# Mutating an antibody Fv against a DNA ligase BRCT domain

How does a binder grip a surface where a short helix and its neighbouring loops mix acidic, basic and hydrophobic side chains? Burying a polar group costs it its water, so the binder must offer something in return. This is the problem posed by the BRCT domain of *Clostridium botulinum* DNA ligase.

Target sequence: IDENPFMDKTIVVTGSLNNYSRGEIKDKLQSLGAKVSSSVSKNTDYVLVGEKPGSKYEKAIELGVKVINEEEFSNKIK

Starting Fv: VH: QVQLVQSGAEVKKPGASVKVSCKASGYTFTKYLIHWVRQAPGQGLEWMGTIDPSVRYTSYHQNFKDRVTMTRDTSISTAYMELSRLRSDDTAVYYCARNLTPDPYTTGMAIWGQGTTVTVSS VL: DIVMSQSPSSLSASVGDRVTITCKSSQSLFFAGSGKNRLAWYQQKPGKSPKLLIYWADNLESGVPDRFSGSGSGTDFTLTISSLQPEDFATYYCQQNKPGTTFGQGTKLEIK

Computed backbone of the complex, before any changes:
Amino acid sequence: IDENPFMDKTIVVTGSLNNYSRGEIKDKLQSLGAKVSSSVSKNTDYVLVGEKPGSKYEKAIELGVKVINEEEFSNKIK
Amino acid sequence: QVQLVQSGAEVKKPGASVKVSCKASGYTFTKYLIHWVRQAPGQGLEWMGTIDPSVRYTSYHQNFKDRVTMTRDTSISTAYMELSRLRSDDTAVYYCARNLTPDPYTTGMAIWGQGTTVTVSS
Amino acid sequence: DIVMSQSPSSLSASVGDRVTITCKSSQSLFFAGSGKNRLAWYQQKPGKSPKLLIYWADNLESGVPDRFSGSGSGTDFTLTISSLQPEDFATYYCQQNKPGTTFGQGTKLEIK
Repeated sequence: IDENPFMDKTIVVTGSLNNYSRGEIKDKLQSLGAKVSSSVSKNTDYVLVGEKPGSKYEKAIELGVKVINEEEFSNKIK
Repeated sequence: QVQLVQSGAEVKKPGASVKVSCKASGYTFTKYLIHWVRQAPGQGLEWMGTIDPSVRYTSYHQNFKDRVTMTRDTSISTAYMELSRLRSDDTAVYYCARNLTPDPYTTGMAIWGQGTTVTVSS
Repeated sequence: DIVMSQSPSSLSASVGDRVTITCKSSQSLFFAGSGKNRLAWYQQKPGKSPKLLIYWADNLESGVPDRFSGSGSGTDFTLTISSLQPEDFATYYCQQNKPGTTFGQGTKLEIK
């Protein structure tokens, strides 16, 4: 696996992404060496946020977890 | 130059609604949170809510959540705050303000609109 | 809500004085991920919008004179003006966003 910003990172996804289904984004993140988690914690490195996100976005703000949108994700994996 | 320009002053009767606009320029509108803050005459600053314009996320203070709606139109880089069922104690200056950085957890509202005076009287 | 209490409510001082304004939060504002405290300070002059002075408790915002400084951690924070100038007449507010957002009640600084 090539070095990238997501290798060994814990990622939570929330909201609807334009270019990935739920399964597709999980597979993509895992192919980058990331761990995909279903809940936000202090150990979460990024919350990848799509349209109309729910409580996971709010939890990320509360815990100070970095939030990135789909455009930022795409730019980081170029 | 980065700025937020708000709509003009409003005079309303109790029970009416008001919708204040906040037009952003000089930066990428969808990258930053917009906060709404009001100030009654002679009083301090009161946070009303926050919108993430990129994903239509909103967070409202409990005191306003049943009367306030925050929206945006990304095509014209404009945020809106609508307050319904107005009362005389809603008389205040209403501000929009942009977060300091794109990171939503960063403390600080760096860019403020000029304020919109809303007067609620019979 | 996290309650933000400022002290004093008002004060008068002379040009050249060192002024301190305190802000206490009902909960710790320390953010372990960055090692920063989620607190900001604002200046507001009559008829004007607030102006950000300090963010993350001790970071000076661009364009703010270096006579302004922030300090403190956890629940206790201080804004200091090292040598008061005539243009510093204003009301000062602290603000937190961990969690939610609340402002202190304000401290009105009058110049003798």

Nothing here is measured: all structures and binding outcomes are a model's predictions. Residues are numbered sequentially along each chain, not by an antibody scheme. Each variant is built on and compared with the working design, the best so far, initially the starting Fv.

## Heavy-chain p.Asp52Leu + p.Pro104Ile

Does this pair reduce affinity? Yes, predicted affinity falls sharply. Heavy-chain Asp52 hydrogen-bonds to target Tyr57, while heavy-chain Pro104 rests against target Ile61 and Val67. The variant cannot be placed reliably, so its contacts are unknown, and neither mutation can be blamed alone.

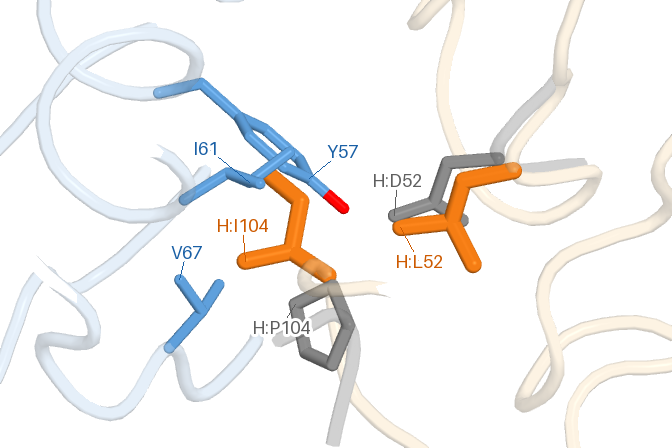
Heavy-chain p.Asp52Leu + p.Pro104Ile is overlaid on the earlier pose, with old side chains gray, new ones orange, and target Tyr57, Ile61 and Val67 blue. Dashes in these pictures mark polar contacts in a single prediction; the text follows the consensus of the predictions, so the two can differ.

## Light-chain p.Pro99Lys

Is this variant better, worse or the same? It is predicted to be far worse. The CDR-L3 proline lies against target Glu62. Although lysine could in principle pair with that acid, no dependable complex emerges, and the starting Fv stays.

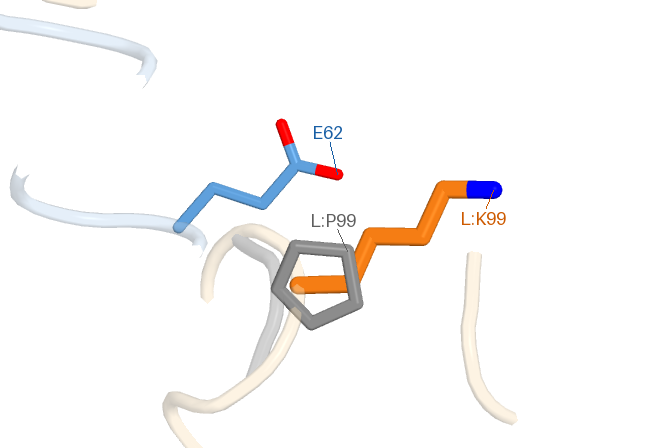
Light-chain p.Pro99Lys is overlaid on the earlier pose beside target Glu62.

## Light-chain p.Gly33Lys

Is the Fv a worse binder with this lysine? No, it is predicted to bind better. The CDR-L1 glycine makes no steady contact, whereas lysine hydrogen-bonds to the backbone of target Thr44, plausibly adding an anchor. Heavy-chain Pro104 also gains contact with target Tyr57. This becomes the working design.

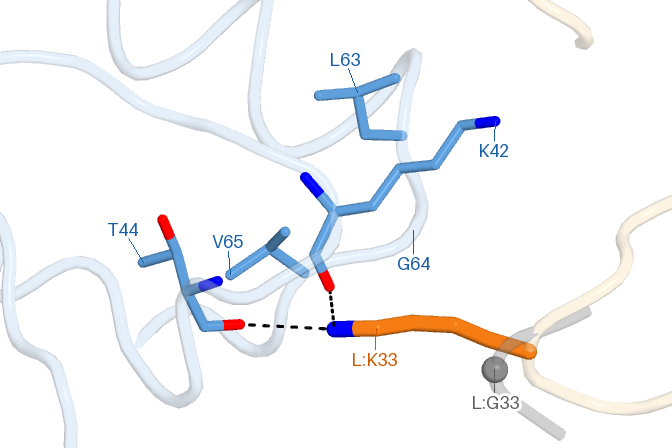
Light-chain p.Gly33Lys is shown with target Lys42, Thr44, Gly64 and Val65.

## Heavy-chain p.Arg56Lys + light-chain p.Phe31Arg

What consequence do these mutations have? Modelled binding becomes much weaker. Heavy-chain Arg56 forms a salt bridge with target Glu51, and light-chain Phe31 covers target Gly64. Without a trustworthy pose for the variant, the fate of either contact is unknown. Both mutations are dropped.

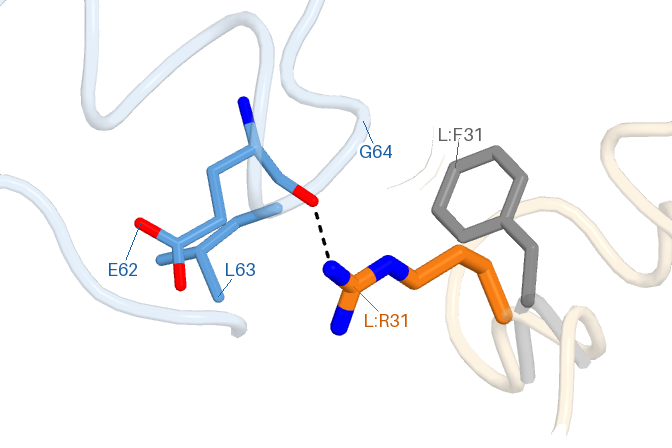
Light-chain p.Phe31Arg is shown with target Glu62, Leu63 and Gly64.

## Light-chain p.Lys33Arg

Does arginine here disrupt association? No, predicted association is essentially unaffected. Arginine keeps lysine's hydrogen bond to the target Thr44 backbone and adds one to the backbone of target Gly64. Either long, basic donor seems to serve, and the extra contact brings no clear gain. Lysine stays.

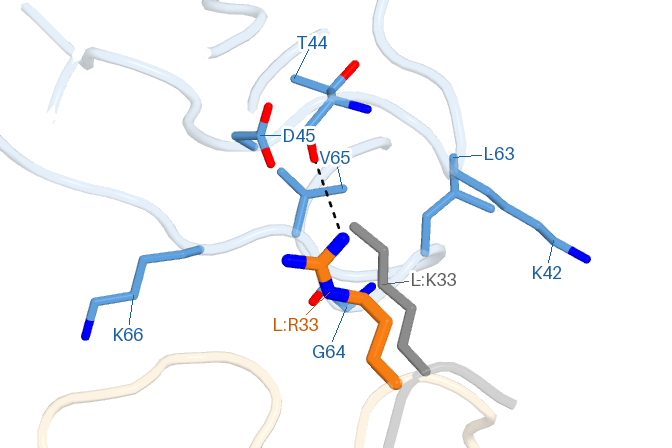
Light-chain p.Lys33Arg is shown with target Lys42, Thr44 and Gly64.

## Heavy-chain p.Asp52Leu

What would you expect this mutation to do alone? It probably weakens binding, according to the model. In CDR-H2, leucine still lies against target Tyr57 but cannot make aspartate's hydrogen bond. That suggests the polar partner matters beyond simply filling space, and aspartate is retained.

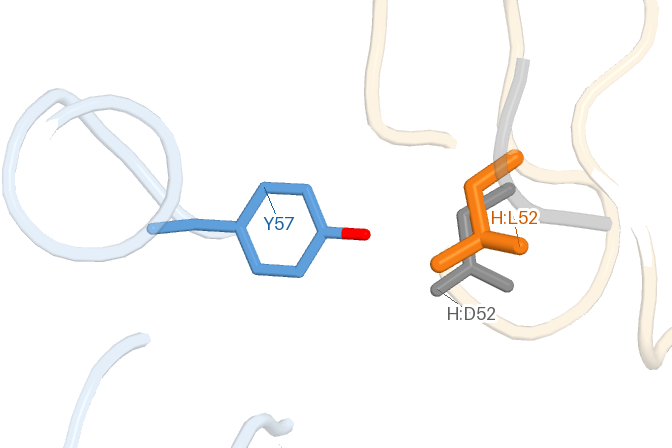
Heavy-chain p.Asp52Leu is shown with target Tyr57.

## Heavy-chain p.Val55Ile + p.Tyr105Phe

Does this pair reduce affinity? Yes, computed affinity drops steeply. Heavy-chain Val55 fits against the target loop from Gly50 to Pro53, bonding backbone to backbone with target Lys52. Heavy-chain Tyr105 meets target Gly64 and Val65. Both substitutions are chemically modest, yet together they leave no reliable pose, and neither is kept.

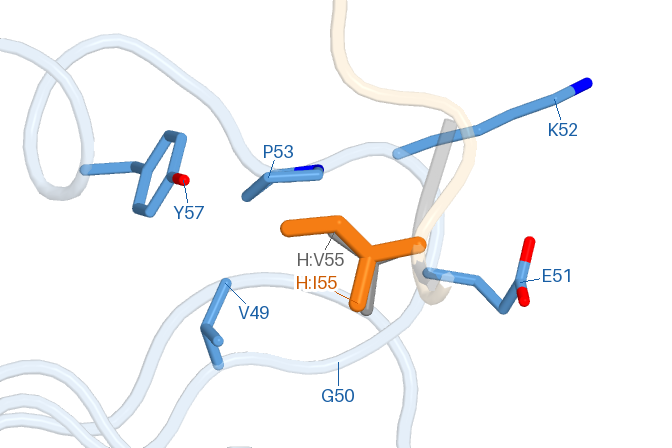
Heavy-chain p.Val55Ile is shown with target Val49 through Pro53 and Tyr57.

## Heavy-chain p.Ser54Gln + light-chain p.Phe31Asn

Is this design better, worse or the same? The prediction is better. Light-chain Asn31 replaces ring contact with target Gly64 by a hydrogen bond to the target Leu63 backbone. Heavy-chain position 54 only grazes target Glu51 and Asn69, before and after. Elsewhere, heavy-chain Tyr57 gains contact with target Glu58. The credit cannot be divided, and both mutations enter the working design.

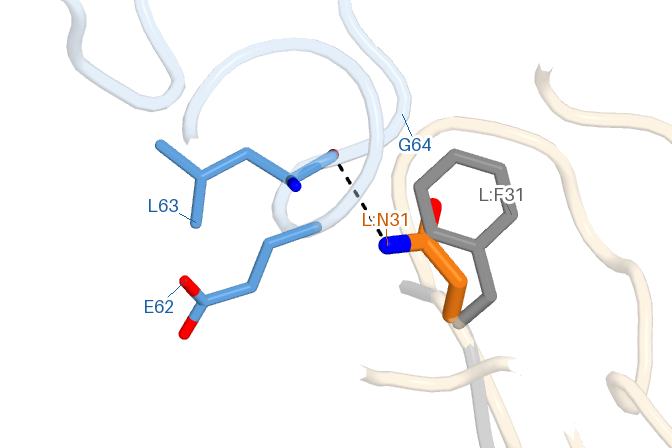
Light-chain p.Phe31Asn is shown with target Glu62, Leu63 and Gly64.

## Light-chain p.Ala32Glu

Is the Fv a worse binder with this glutamate? No, it is predicted to bind about the same. Neither residue makes lasting contact with the target, which probably explains why the charge is tolerated. Alanine stays.

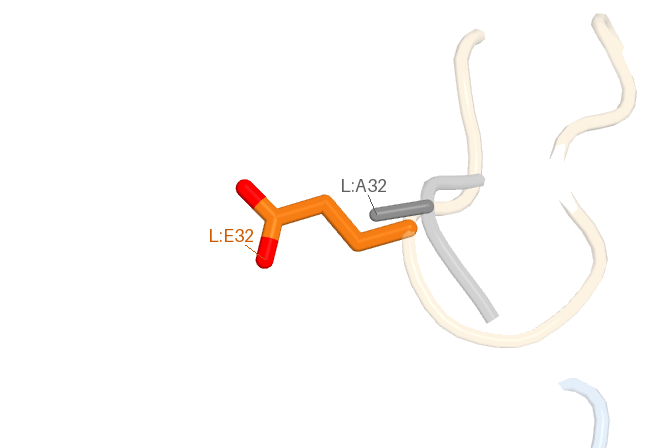
Light-chain p.Ala32Glu is shown with no target residue near enough to draw.

## Light-chain p.Asn31Leu

What consequence does leucine have here? Practically none for predicted binding. The hydrogen bond to the target Leu63 backbone gives way to packing against target Leu63 and Gly64, while several contacts shift elsewhere. Packing may compensate, so that bond appears dispensable. The working design keeps asparagine.

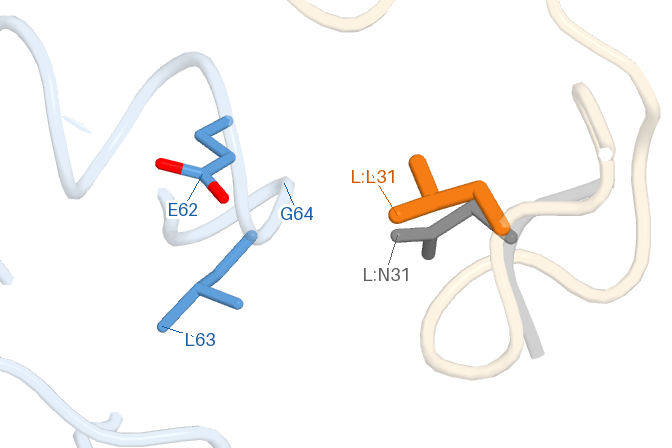
Light-chain p.Asn31Leu is shown with target Glu62, Leu63 and Gly64.

## Heavy-chain p.Val55Ile + light-chain p.Asn31Phe

Do these mutations disrupt association? Yes, severely in the model. Heavy-chain Ile55 keeps the backbone bond to target Lys52 and reaches target Tyr57, but heavy-chain Asp52 and Pro104 lose their packing against that tyrosine. Light-chain Phe31 trades the target Leu63 hydrogen bond for contact with target Gly64. Extra bulk at either position may disturb the fit, and the pair is discarded.

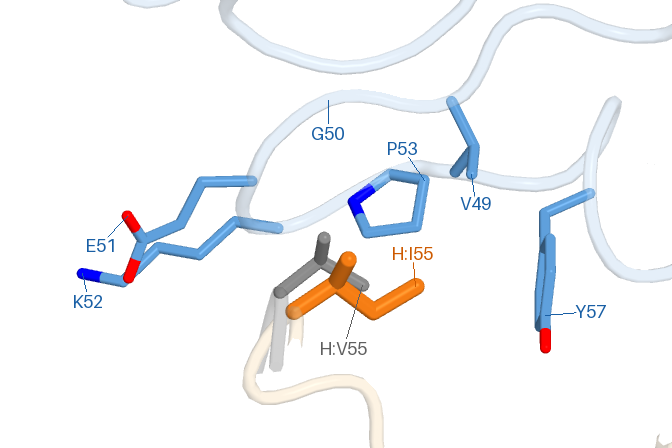
Heavy-chain p.Val55Ile is shown with target Gly50, Lys52, Pro53 and Tyr57.

## Light-chain p.Pro99Lys

What would you expect this mutation to do in the present working design? It probably strengthens binding, the model says, and it is carried forward. Lysine only brushes target Glu62, where proline sits against it. Heavy-chain Tyr105 gains contact with target Ile61, and light-chain Lys33 shifts its packing from target Gly64 to Lys42.

The same mutation fares far worse in the starting Fv, so its effect evidently depends on the mutations adopted since. Its own contacts do not explain the reversal.

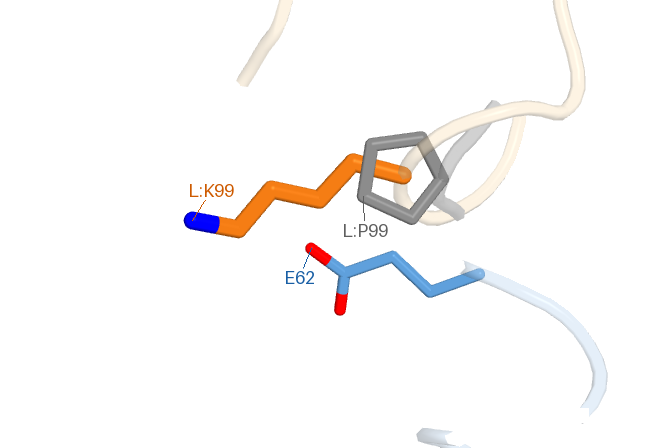
Light-chain p.Pro99Lys is shown with target Glu62.

## Heavy-chain p.Tyr57His + light-chain p.Arg38Leu

Does this pair reduce affinity? Yes, the predicted loss is large. Heavy-chain His57 gains hydrogen bonds to target Glu58 and the Pro53 backbone but loses touch with target Ile61. Light-chain Leu38 gives up arginine's bonds to the backbone of target Ile61 and Glu62. The salt bridge from heavy-chain Asp103 to target Lys66 also disappears. The losses seem to outweigh the gains, and neither mutation is kept.

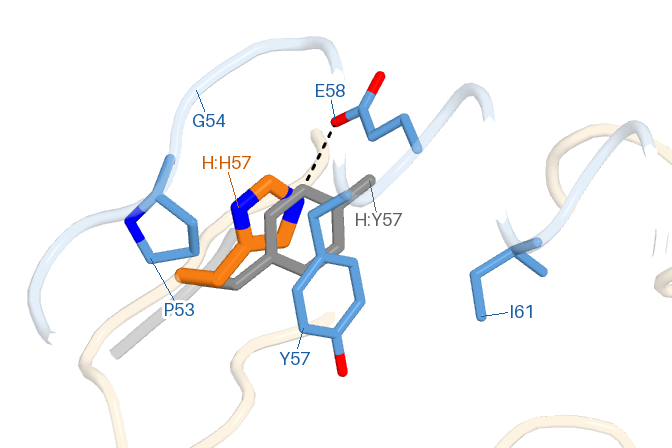
Heavy-chain p.Tyr57His is shown with target Pro53, Tyr57, Glu58 and Ile61.

## Heavy-chain p.Leu33Thr + p.Asp103Ala

Is this design better, worse or the same? It is computed to be far worse. Alanine in CDR-H3 removes the salt bridge to target Lys66, while threonine in CDR-H1 loses leucine's faint contact with target Tyr57. Light-chain Lys33 also loses its bond to target Thr44. The missing salt bridge is a plausible cause, though it is not isolated. The working design stands.

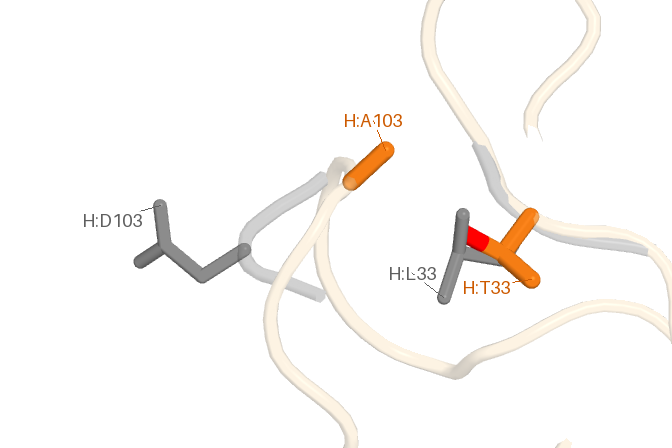
Heavy-chain p.Leu33Thr + p.Asp103Ala is shown with the old binder overlaid on the new pose and no target residue near enough to draw.

## Heavy-chain p.Asp52Phe + p.Arg56Asp

Is the Fv a worse binder after these mutations? Yes, it is predicted to bind far worse. Phenylalanine touches target Tyr57 without hydrogen-bonding to it. The new aspartate forfeits arginine's salt bridge and puts negative charge near target Glu51. Heavy-chain Asp103 loses its bridge to target Lys66 as well. Any of these losses may contribute, and the pair is set aside.

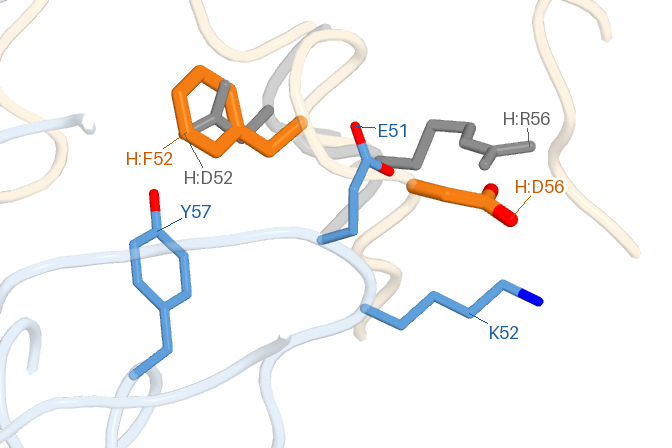
Heavy-chain p.Asp52Phe + p.Arg56Asp is shown with target Glu51, Lys52 and Tyr57.

## Heavy-chain p.Ser54Gln + light-chain p.Phe31Asn + p.Gly33Lys + p.Pro99Lys

The best design overall carries these four mutations. It is predicted to bind far better than the starting Fv, with a confidently modelled interface.

Final Fv: VH: QVQLVQSGAEVKKPGASVKVSCKASGYTFTKYLIHWVRQAPGQGLEWMGTIDPQVRYTSYHQNFKDRVTMTRDTSISTAYMELSRLRSDDTAVYYCARNLTPDPYTTGMAIWGQGTTVTVSS VL: DIVMSQSPSSLSASVGDRVTITCKSSQSLFNAKSGKNRLAWYQQKPGKSPKLLIYWADNLESGVPDRFSGSGSGTDFTLTISSLQPEDFATYYCQQNKKGTTFGQGTKLEIK

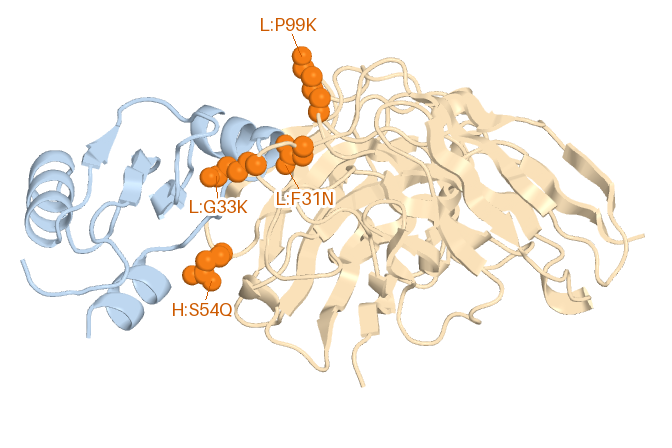
The final complex shows the target in pale blue, the binder in pale orange, and side chains that differ from the start as orange spheres.

## What the predictions favor

On the heavy chain, the predictions favor Asp52 as a hydrogen-bond partner for target Tyr57, with basic Arg56 and acidic Asp103 facing target Glu51 and Lys66, respectively. Compact heavy-chain Val55 fits the loop around target Lys52, while the rings of heavy-chain Tyr57, Pro104 and Tyr105 gather around target Ile61. Of these positions, only 52 is mutated alone, so the other preferences are less certain.

On the light chain, they favor long, basic donors that reach the target backbone: lysine or arginine at 33 and, on paired evidence, arginine at 38. Position 31 accepts asparagine or leucine, and 32 tolerates glutamate. Lysine at 99 helps only in the design carrying the other adopted mutations.

The predictions argue against hydrophobic replacements for heavy-chain Asp52 and against giving up either salt bridge. They also suggest caution with extra bulk at heavy-chain 55, and with assuming that a mutation behaves alike in different backgrounds.